Mutating a minibinder against the ferritin-like metal-binding protein YciE from Arcicella

Target: MKIQSEETLKCLINIFKINGYRIEVYKKLVNTIYSPELKRSFQNQADESASIVEKLNHILDESFENSDSPVLFEDAQIDQSQFYFGMAQASKNVRTILVSCQFGDEFLIKSYQKILAIFEFEAFNPLKECLTTHLSSLKKMSFDYDNYAF

Starting binder: MAWRKIFKLFEKFYDEASEKGLDRSKVLEIIAEALDKLFSDDKGSDEEKVKRVVKKLESFLKKLK

Computed backbone of the complex, before any changes:
């Protein structure tokens, strides 16, 4: 797949970088939480982010070969989810980490909705299915956060 | 608890500190320590303590530049 729009590439770089942070903070939760059910759920979230990072890494590497993408990658703005996942990474308190991940996921959902809207009218896009599937999982996790009394 | 309001206040501080050239990673550590202390110390109203902490952090920022 070849990314032809600077706007689309910046959105994908943002999603790539945020999912990278998300792997680390959800693994941190797995090591912090005692409940086996919650450990399994958080590990699944880390694994899903790792899958997205792997897929995007291949596509971004291809795009970087064809343009000044290395400068664009370095200069790409990261959305508000960077603050929340950064807070999760910096905190030592499990309650702070959980709420930070919840809010980070809410912004990541918005980023997915934005990129999928960009892709809405494309005839073929191999990312649509995997991003749609991960968006569905993120929404389910967001619902779980609202219903768990952490 | 009003986590959304609390985090919006700290996000504003984070943005202001970054605009003044403070290291973003260090600012996140400062905010995280403040929040971790708040939840470790259950004395007093959480919202009132958070508002006072945010006011102190904003006052500190005004002194810097």
């Amino acid at each position: 797949m070849k990314i032809q729009s600077e706007e689309t590439l910046k959105c994908l770089i943002n999603i790539f970088k945020i999912n990278g942070y998300r792997i680390e903070v959800y693994k941190k939760l797995v090591n912090t939480i005692y409940s086996p059910e919650l450990k399994r759920s958080f590990q699944n979230q880390a694994d899903e982010s790792a899958s997205i990072v792997e897929k995007l890494n291949h596509i971004l590497d291809e795009s970087f070969e064809n343009s000044d993408s290395p400068v664009l990658f370095e200069d790409a703005q990261i959305d508000q989810s960077q603050f929340y996942f950064g807070m999760a990474q910096a905190s030592k308190n499990v309650r702070t980490i959980l709420v930070s991940c919840q809010f980070g996921d809410e912004f990541l959902i918005k980023s997915y909705q934005k990129i999928l809207a960009i892709f809405e009218f494309e005839a073929f896009n191999p990312l649509k299915e995997c991003l749609t599937t991960h968006l569905s999982s993120l929404k389910k996790m967001s619902f779980d956060y609202d219903n768990y009394a952490f | 608890m009003a986590w959304r309001k609390i985090f919006k206040l700290f996000e504003k501080f984070y943005d202001e500190a970054s605009e003044k050239g403070l290291d973003r990673s260090k600012v996140l550590e400062i905010i995280a320590e403040a929040l971790d202390k708040l939840f470790s110390d259950d004395k007093g109203s959480d919202e009132e303590k958070v508002k006072r902490v945010v006011k102190k952090l904003e006052s500190f920022l005004k002194k810097l530049k």

All structures and outcomes described here were predicted by computation, and none was measured.

1. Met1Tyr, Trp3Phe and Phe39Met rendered the binder far less potent in prediction than the starting design, the first incumbent. Binder Phe39 had rested against target Arg95, while Trp3 only grazed the target and Met1 had no stable contact. The variant could not be placed confidently, leaving the cause unresolved.

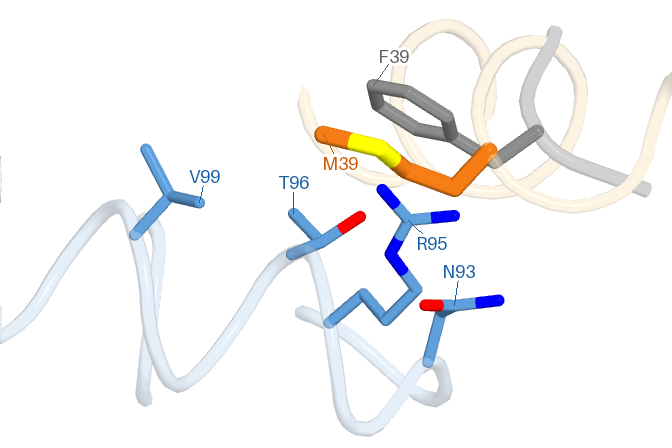
Phe39Met near target Arg95 and Thr96, with the old side chain gray, the new one orange and target residues blue. These views use one predicted model apiece and draw its polar contacts as dashes; the discussion ignores those that don't recur across predictions.

2. With Phe7Leu, Tyr14Ser and Ala32Val, the predicted hold on the target was looser. In the binder's first helix, Phe7 had lain against target Tyr84, Val99, Ser100 and Phe103. Leucine gained a backbone hydrogen bond to Tyr84 but lost Ser100, suggesting that a ring filled this largely hydrophobic patch better. Binder Ser14 still met target Phe83, and Val32 added target Met87.

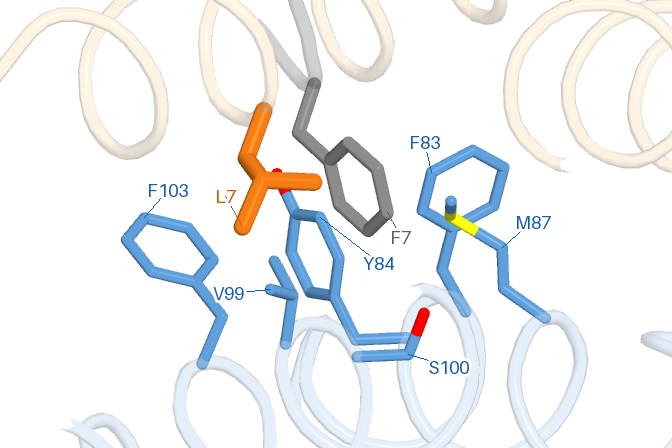
Phe7Leu among target Tyr84, Val99, Ser100 and Phe103.

3. The modelled interaction benefited from Trp3Arg, Ser40Glu and Lys55Glu, and this variant became the incumbent. Where tryptophan had made only glancing contact, binder Arg3 packed against target Val99 and Phe150. Arginine's long stem can lie along nonpolar groups while its charged tip stays exposed. Binder Glu40 hardly reached the target and Glu55 made no lasting contact, so Arg3 was the likeliest contributor, though it was not tested alone.

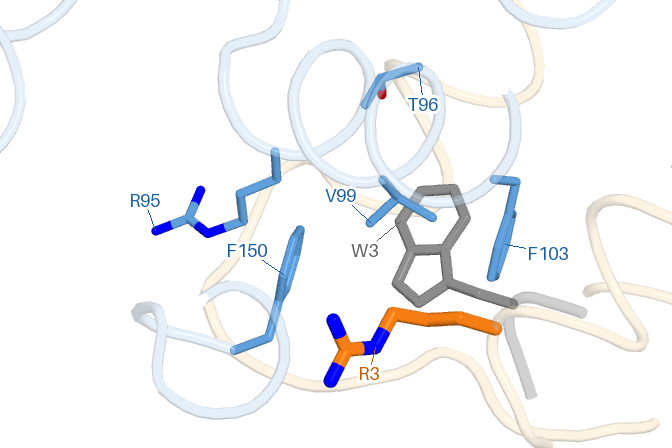
Trp3Arg beside target Val99, Phe103 and Phe150.

4. The set Lys43Pro, Ser45Ile and Lys51Val roughly matched the incumbent in prediction and was not retained. In the binder's loop, Pro43 merely brushed target Arg95, while position 45 and third-helix position 51 stayed out of steady contact. The interface was essentially unaltered.

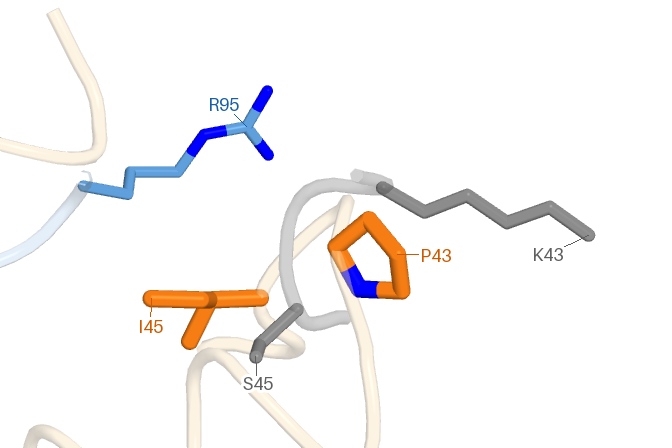
Lys43Pro and Ser45Ile, with target Arg95.

5. Arg3Val, Tyr14Lys and Leu35Lys made the binder much less potent in the model. No reliable complex emerged. Binder Tyr14 had touched target Phe83, and Leu35, in the second helix, had covered target Met87 and Thr96. Placing charges against these uncharged surfaces may have been costly, as may shortening Arg3.

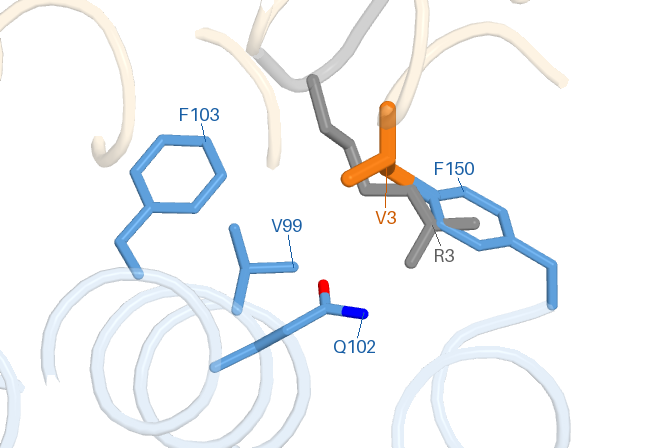
Arg3Val near target Val99, Phe103 and Phe150.

6. Under Arg4Val, Phe39Thr and Asp42Tyr, the computed grip loosened greatly. Binder Val4 kept its contact with target Phe103 but could not reproduce arginine's salt bridge to target Glu106. Binder Thr39 hydrogen-bonded to target Thr96, and Tyr42 found no steady partner. The lost charge pair and the lost ring at 39 were both plausible causes.

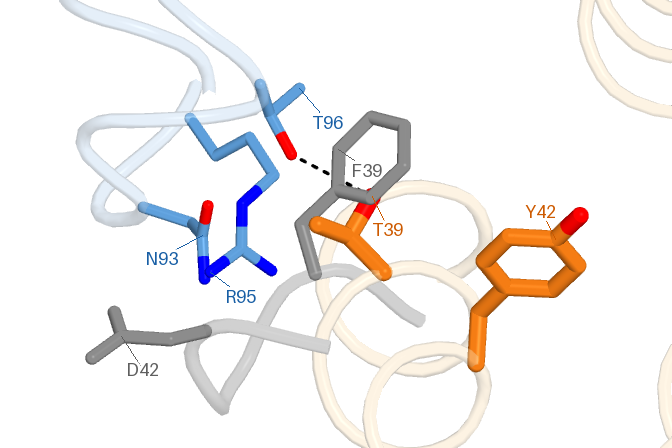
Phe39Thr and Asp42Tyr, with target Asn93, Arg95 and Thr96.

7. The predicted interaction suffered badly with Arg3Leu, Phe7Leu and Asp42Leu. Binder Leu3 preserved the contacts with target Val99 and Phe150, and Leu42, like aspartate, only skimmed target Arg95. Binder Leu7, however, lost target Val99 and Ser100, and the binder shifted position. The smaller side chain again seemed to underfill the site.

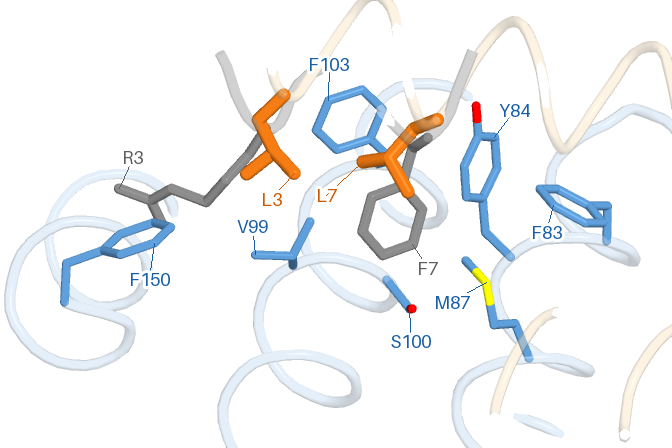
Phe7Leu and Arg3Leu, with target Tyr84, Val99, Phe103 and Phe150.

8. Phe7Ala, Phe10Trp and Asp42Pro fell far short of the incumbent in prediction. Binder Ala7 packed only on target Phe103, although it made a backbone hydrogen bond to target Tyr84. Binder Trp10 now leaned on Tyr84, and Pro42 had no stable contact. A larger ring one helical turn away apparently could not offset the combined losses.

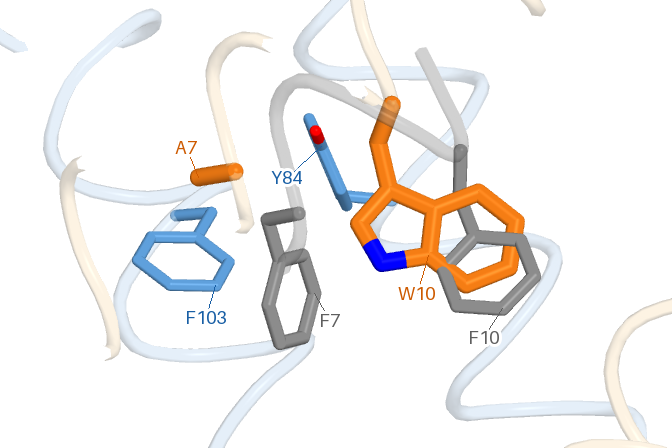
Phe7Ala and Phe10Trp with target Tyr84 and Phe103, the old binder superimposed on the new pose.

9. Phe7Val, Ala32Val and Phe39Asp left the binder far less potent by computation. Its placement was too uncertain to assign contacts. Two interface rings had gone at once, and valine, a poor helix former, had entered where binder Ala32 sat against target Ala90 and Ser91. Any of these could have contributed.

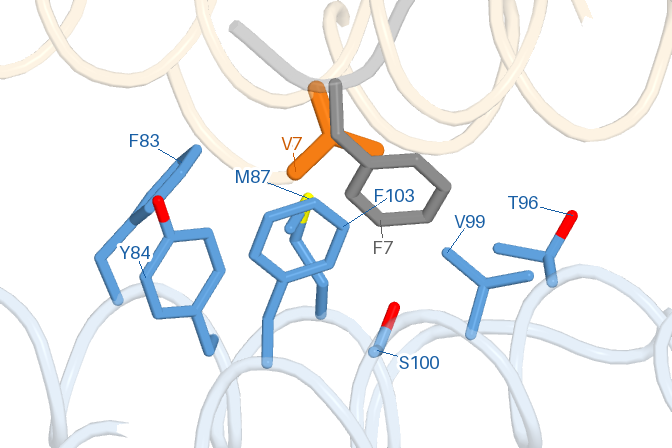
Phe7Val near target Tyr84, Val99 and Phe103.

10. After Arg4His, Ile31Leu and Phe39Gln, the expected hold was much weaker. Binder His4 stayed on target Phe103, but this shorter, usually neutral residue made no salt bridge to target Glu106. Binder Gln39 kept target Arg95 and lost Thr96. Binder Leu31 added target Phe83 to its Met87 contact, evidently without compensating.

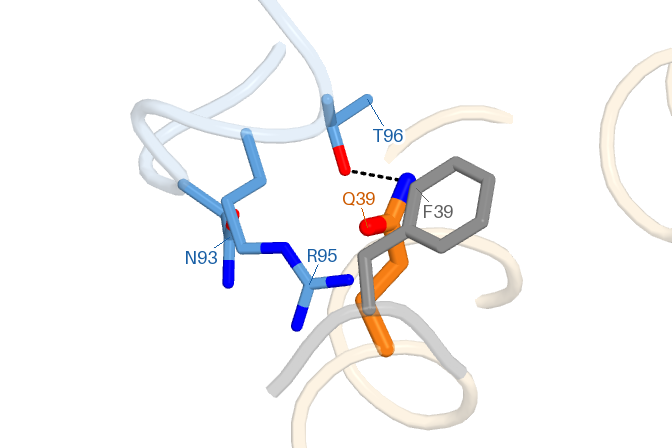
Phe39Gln beside target Asn93, Arg95 and Thr96.

11. The modelled interaction suffered severely from Glu11Trp, Phe39Tyr and Asp41Arg. Binder Glu11 had hydrogen-bonded to target Tyr84, whereas tryptophan gave up that bond and lay against target Asp79, Gln80 and Phe83. Binder Tyr39 kept phenylalanine's partners, and Arg41 made no steady contact. Bulk at 11 was probably a poor substitute for a hydrogen-bond acceptor.

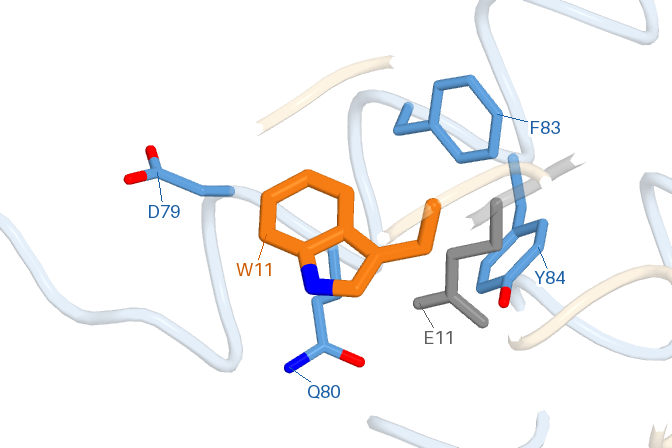
Glu11Trp among target Asp79, Gln80, Phe83 and Tyr84.

12. Arg3Trp, Lys8Glu and Phe10Leu underperformed the incumbent by a wide predicted margin. Binder Trp3 held target Phe150 but not Val99. Binder positions 8 and 10 had been marginal contacts, yet nearby Glu11 lost its hydrogen bond to target Tyr84, and Phe7 lost target Ser100. The mutations may have disturbed how the first helix was seated.

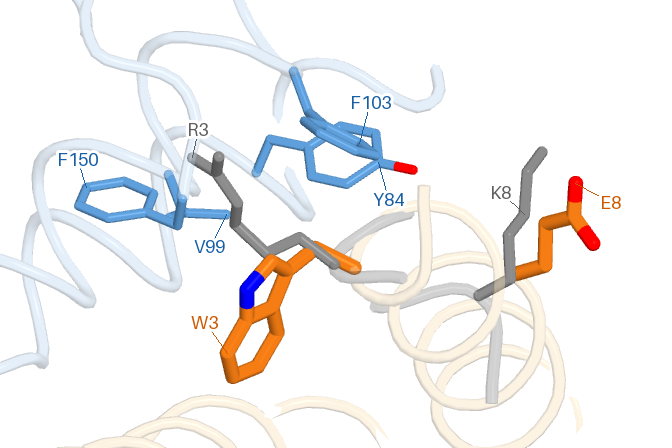
Arg3Trp and Lys8Glu, with target Tyr84, Val99, Phe103 and Phe150.

13. Asp42Tyr, Glu48Lys and Phe60Asn rendered the binder more potent in prediction, giving a new incumbent. Binder Tyr42 packed against target Arg95 and Phe150, both suitable partners for an aromatic ring, where aspartate had scarcely touched Arg95. Binder positions 48 and 60 made no lasting target contact. Tyrosine probably contributed, but it had found no partner in round 6, so its fit may have depended on retaining Phe39 or Arg4.

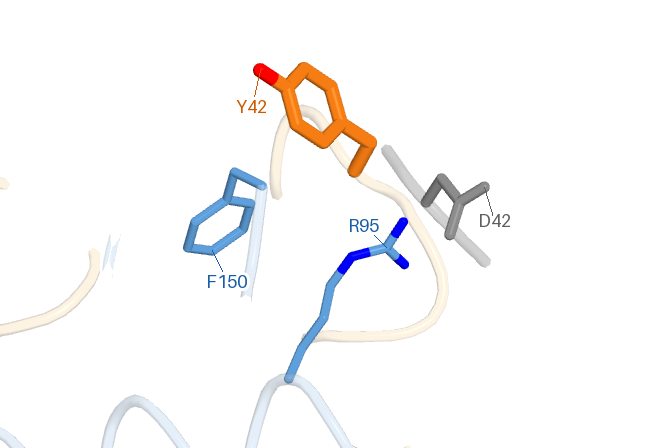
Asp42Tyr beside target Arg95 and Phe150.

14. Glu47Met, Lys51Val and Arg52Lys loosened the computed hold on the target. All three lay in the binder's third helix, with no steady target contact before or after, so the contacts did not explain the decline.

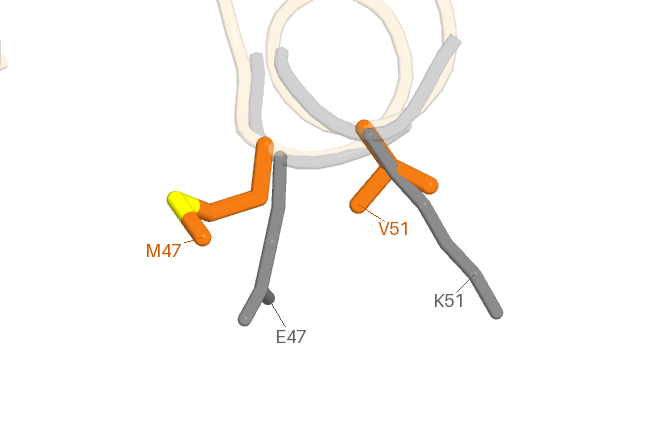
Glu47Met and Lys51Val, with no target residue near enough to be drawn.

15. The predicted interaction suffered greatly under Phe7Leu, Asp36Met and Tyr42Gln. No trustworthy binding position was found. Binder Asp36 had hydrogen-bonded to target Ser91, Thr96 and the backbone of Lys92, a network that methionine is ill equipped to sustain. The rings at 7 and 42 disappeared too, so the loss could not be apportioned.

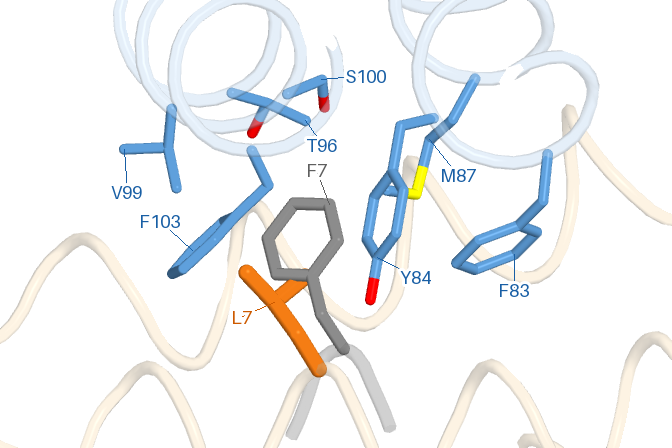
Phe7Leu near target Tyr84, Met87, Val99 and Phe103.

16. Arg3Ile, Phe39Lys and Tyr42Val stood far below the incumbent in the model. By now binder Arg3 lay across target Val99, Phe103 and Phe150 and formed a salt bridge with Asp146, whereas isoleucine only grazed Val99. Binder Lys39 lost steady contact, perhaps repelled by target Arg95, and Val42 kept Arg95 but lost Phe150. The binder also moved on the target.

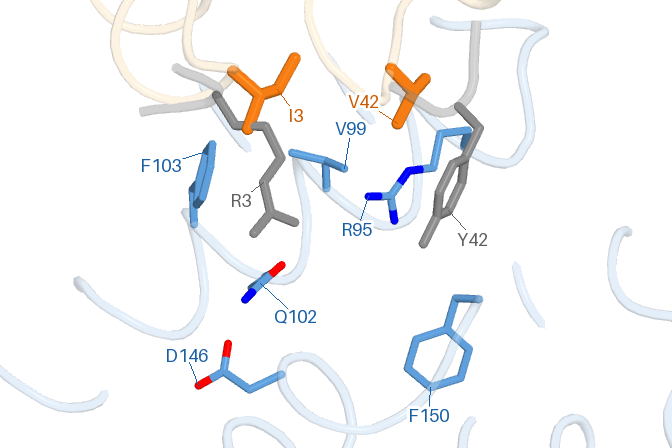
Arg3Ile and Tyr42Val, with target Arg95, Val99, Asp146 and Phe150.

17. Lys8Arg, Ala32Gly and Phe39Leu made the binder less potent in prediction. Binder Arg8, like lysine, only brushed target Tyr84. Binder Gly32 largely surrendered alanine's packing on target Met87, Ala90 and Ser91, and Leu39 kept target Thr96 but lost the backbone hydrogen bond to Arg95. Binder Leu35 and Asp36 also lost contacts, suggesting a less snug second helix.

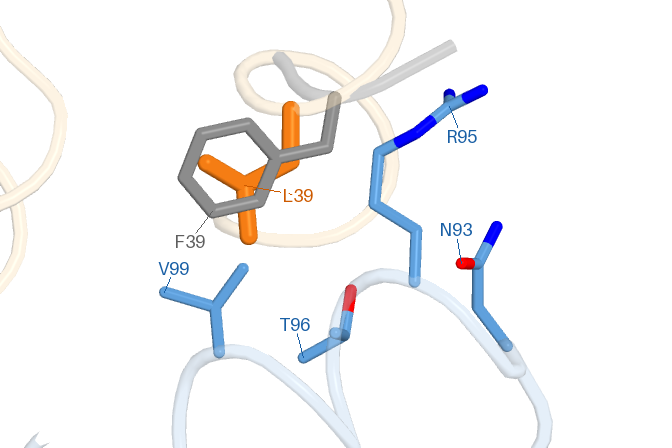
Phe39Leu near target Arg95, Thr96 and Val99.

The best design was that of round 13, carrying Trp3Arg, Ser40Glu, Asp42Tyr, Glu48Lys, Lys55Glu and Phe60Asn. It was predicted to bind far better than the start, with a confidently modelled interface.

Final binder: MARRKIFKLFEKFYDEASEKGLDRSKVLEIIAEALDKLFEDYKGSDEKKVKRVVEKLESNLKKLK

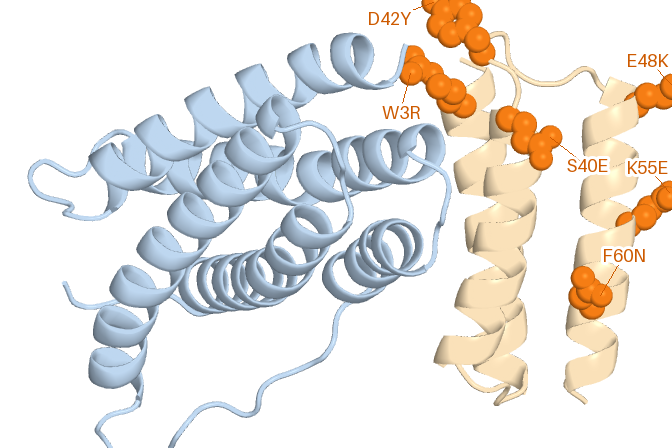
The final complex, with the target pale blue, the binder pale orange and side chains differing from the start shown as orange spheres.

The predictions favored a nonpolar center bordered by specific polar contacts, although mutations always came in threes and each preference remains an inference. On the binder's first helix, that meant Phe7 against target Tyr84, Val99, Ser100 and Phe103, Tyr14 on target Phe83, and an acceptor such as Glu11 for Tyr84. Arginines at 3 and 4 combined packing with salt bridges to target Asp146 and Glu106.

On the binder's second helix, the models favored nonpolar Leu28, Ile31, Ala32 and Leu35 around target Met87, Asp36 bonding to target Ser91, Lys92 and Thr96, and Phe39 beside target Arg95 and Thr96. The following loop suited Tyr42, which reached target Arg95 and Phe150. The predictions disfavored sets that shrank Phe7, replaced Phe39 in any way tried, removed either arginine, put lysine on the nonpolar face, or exchanged Glu11 or Asp36 for a hydrophobic residue.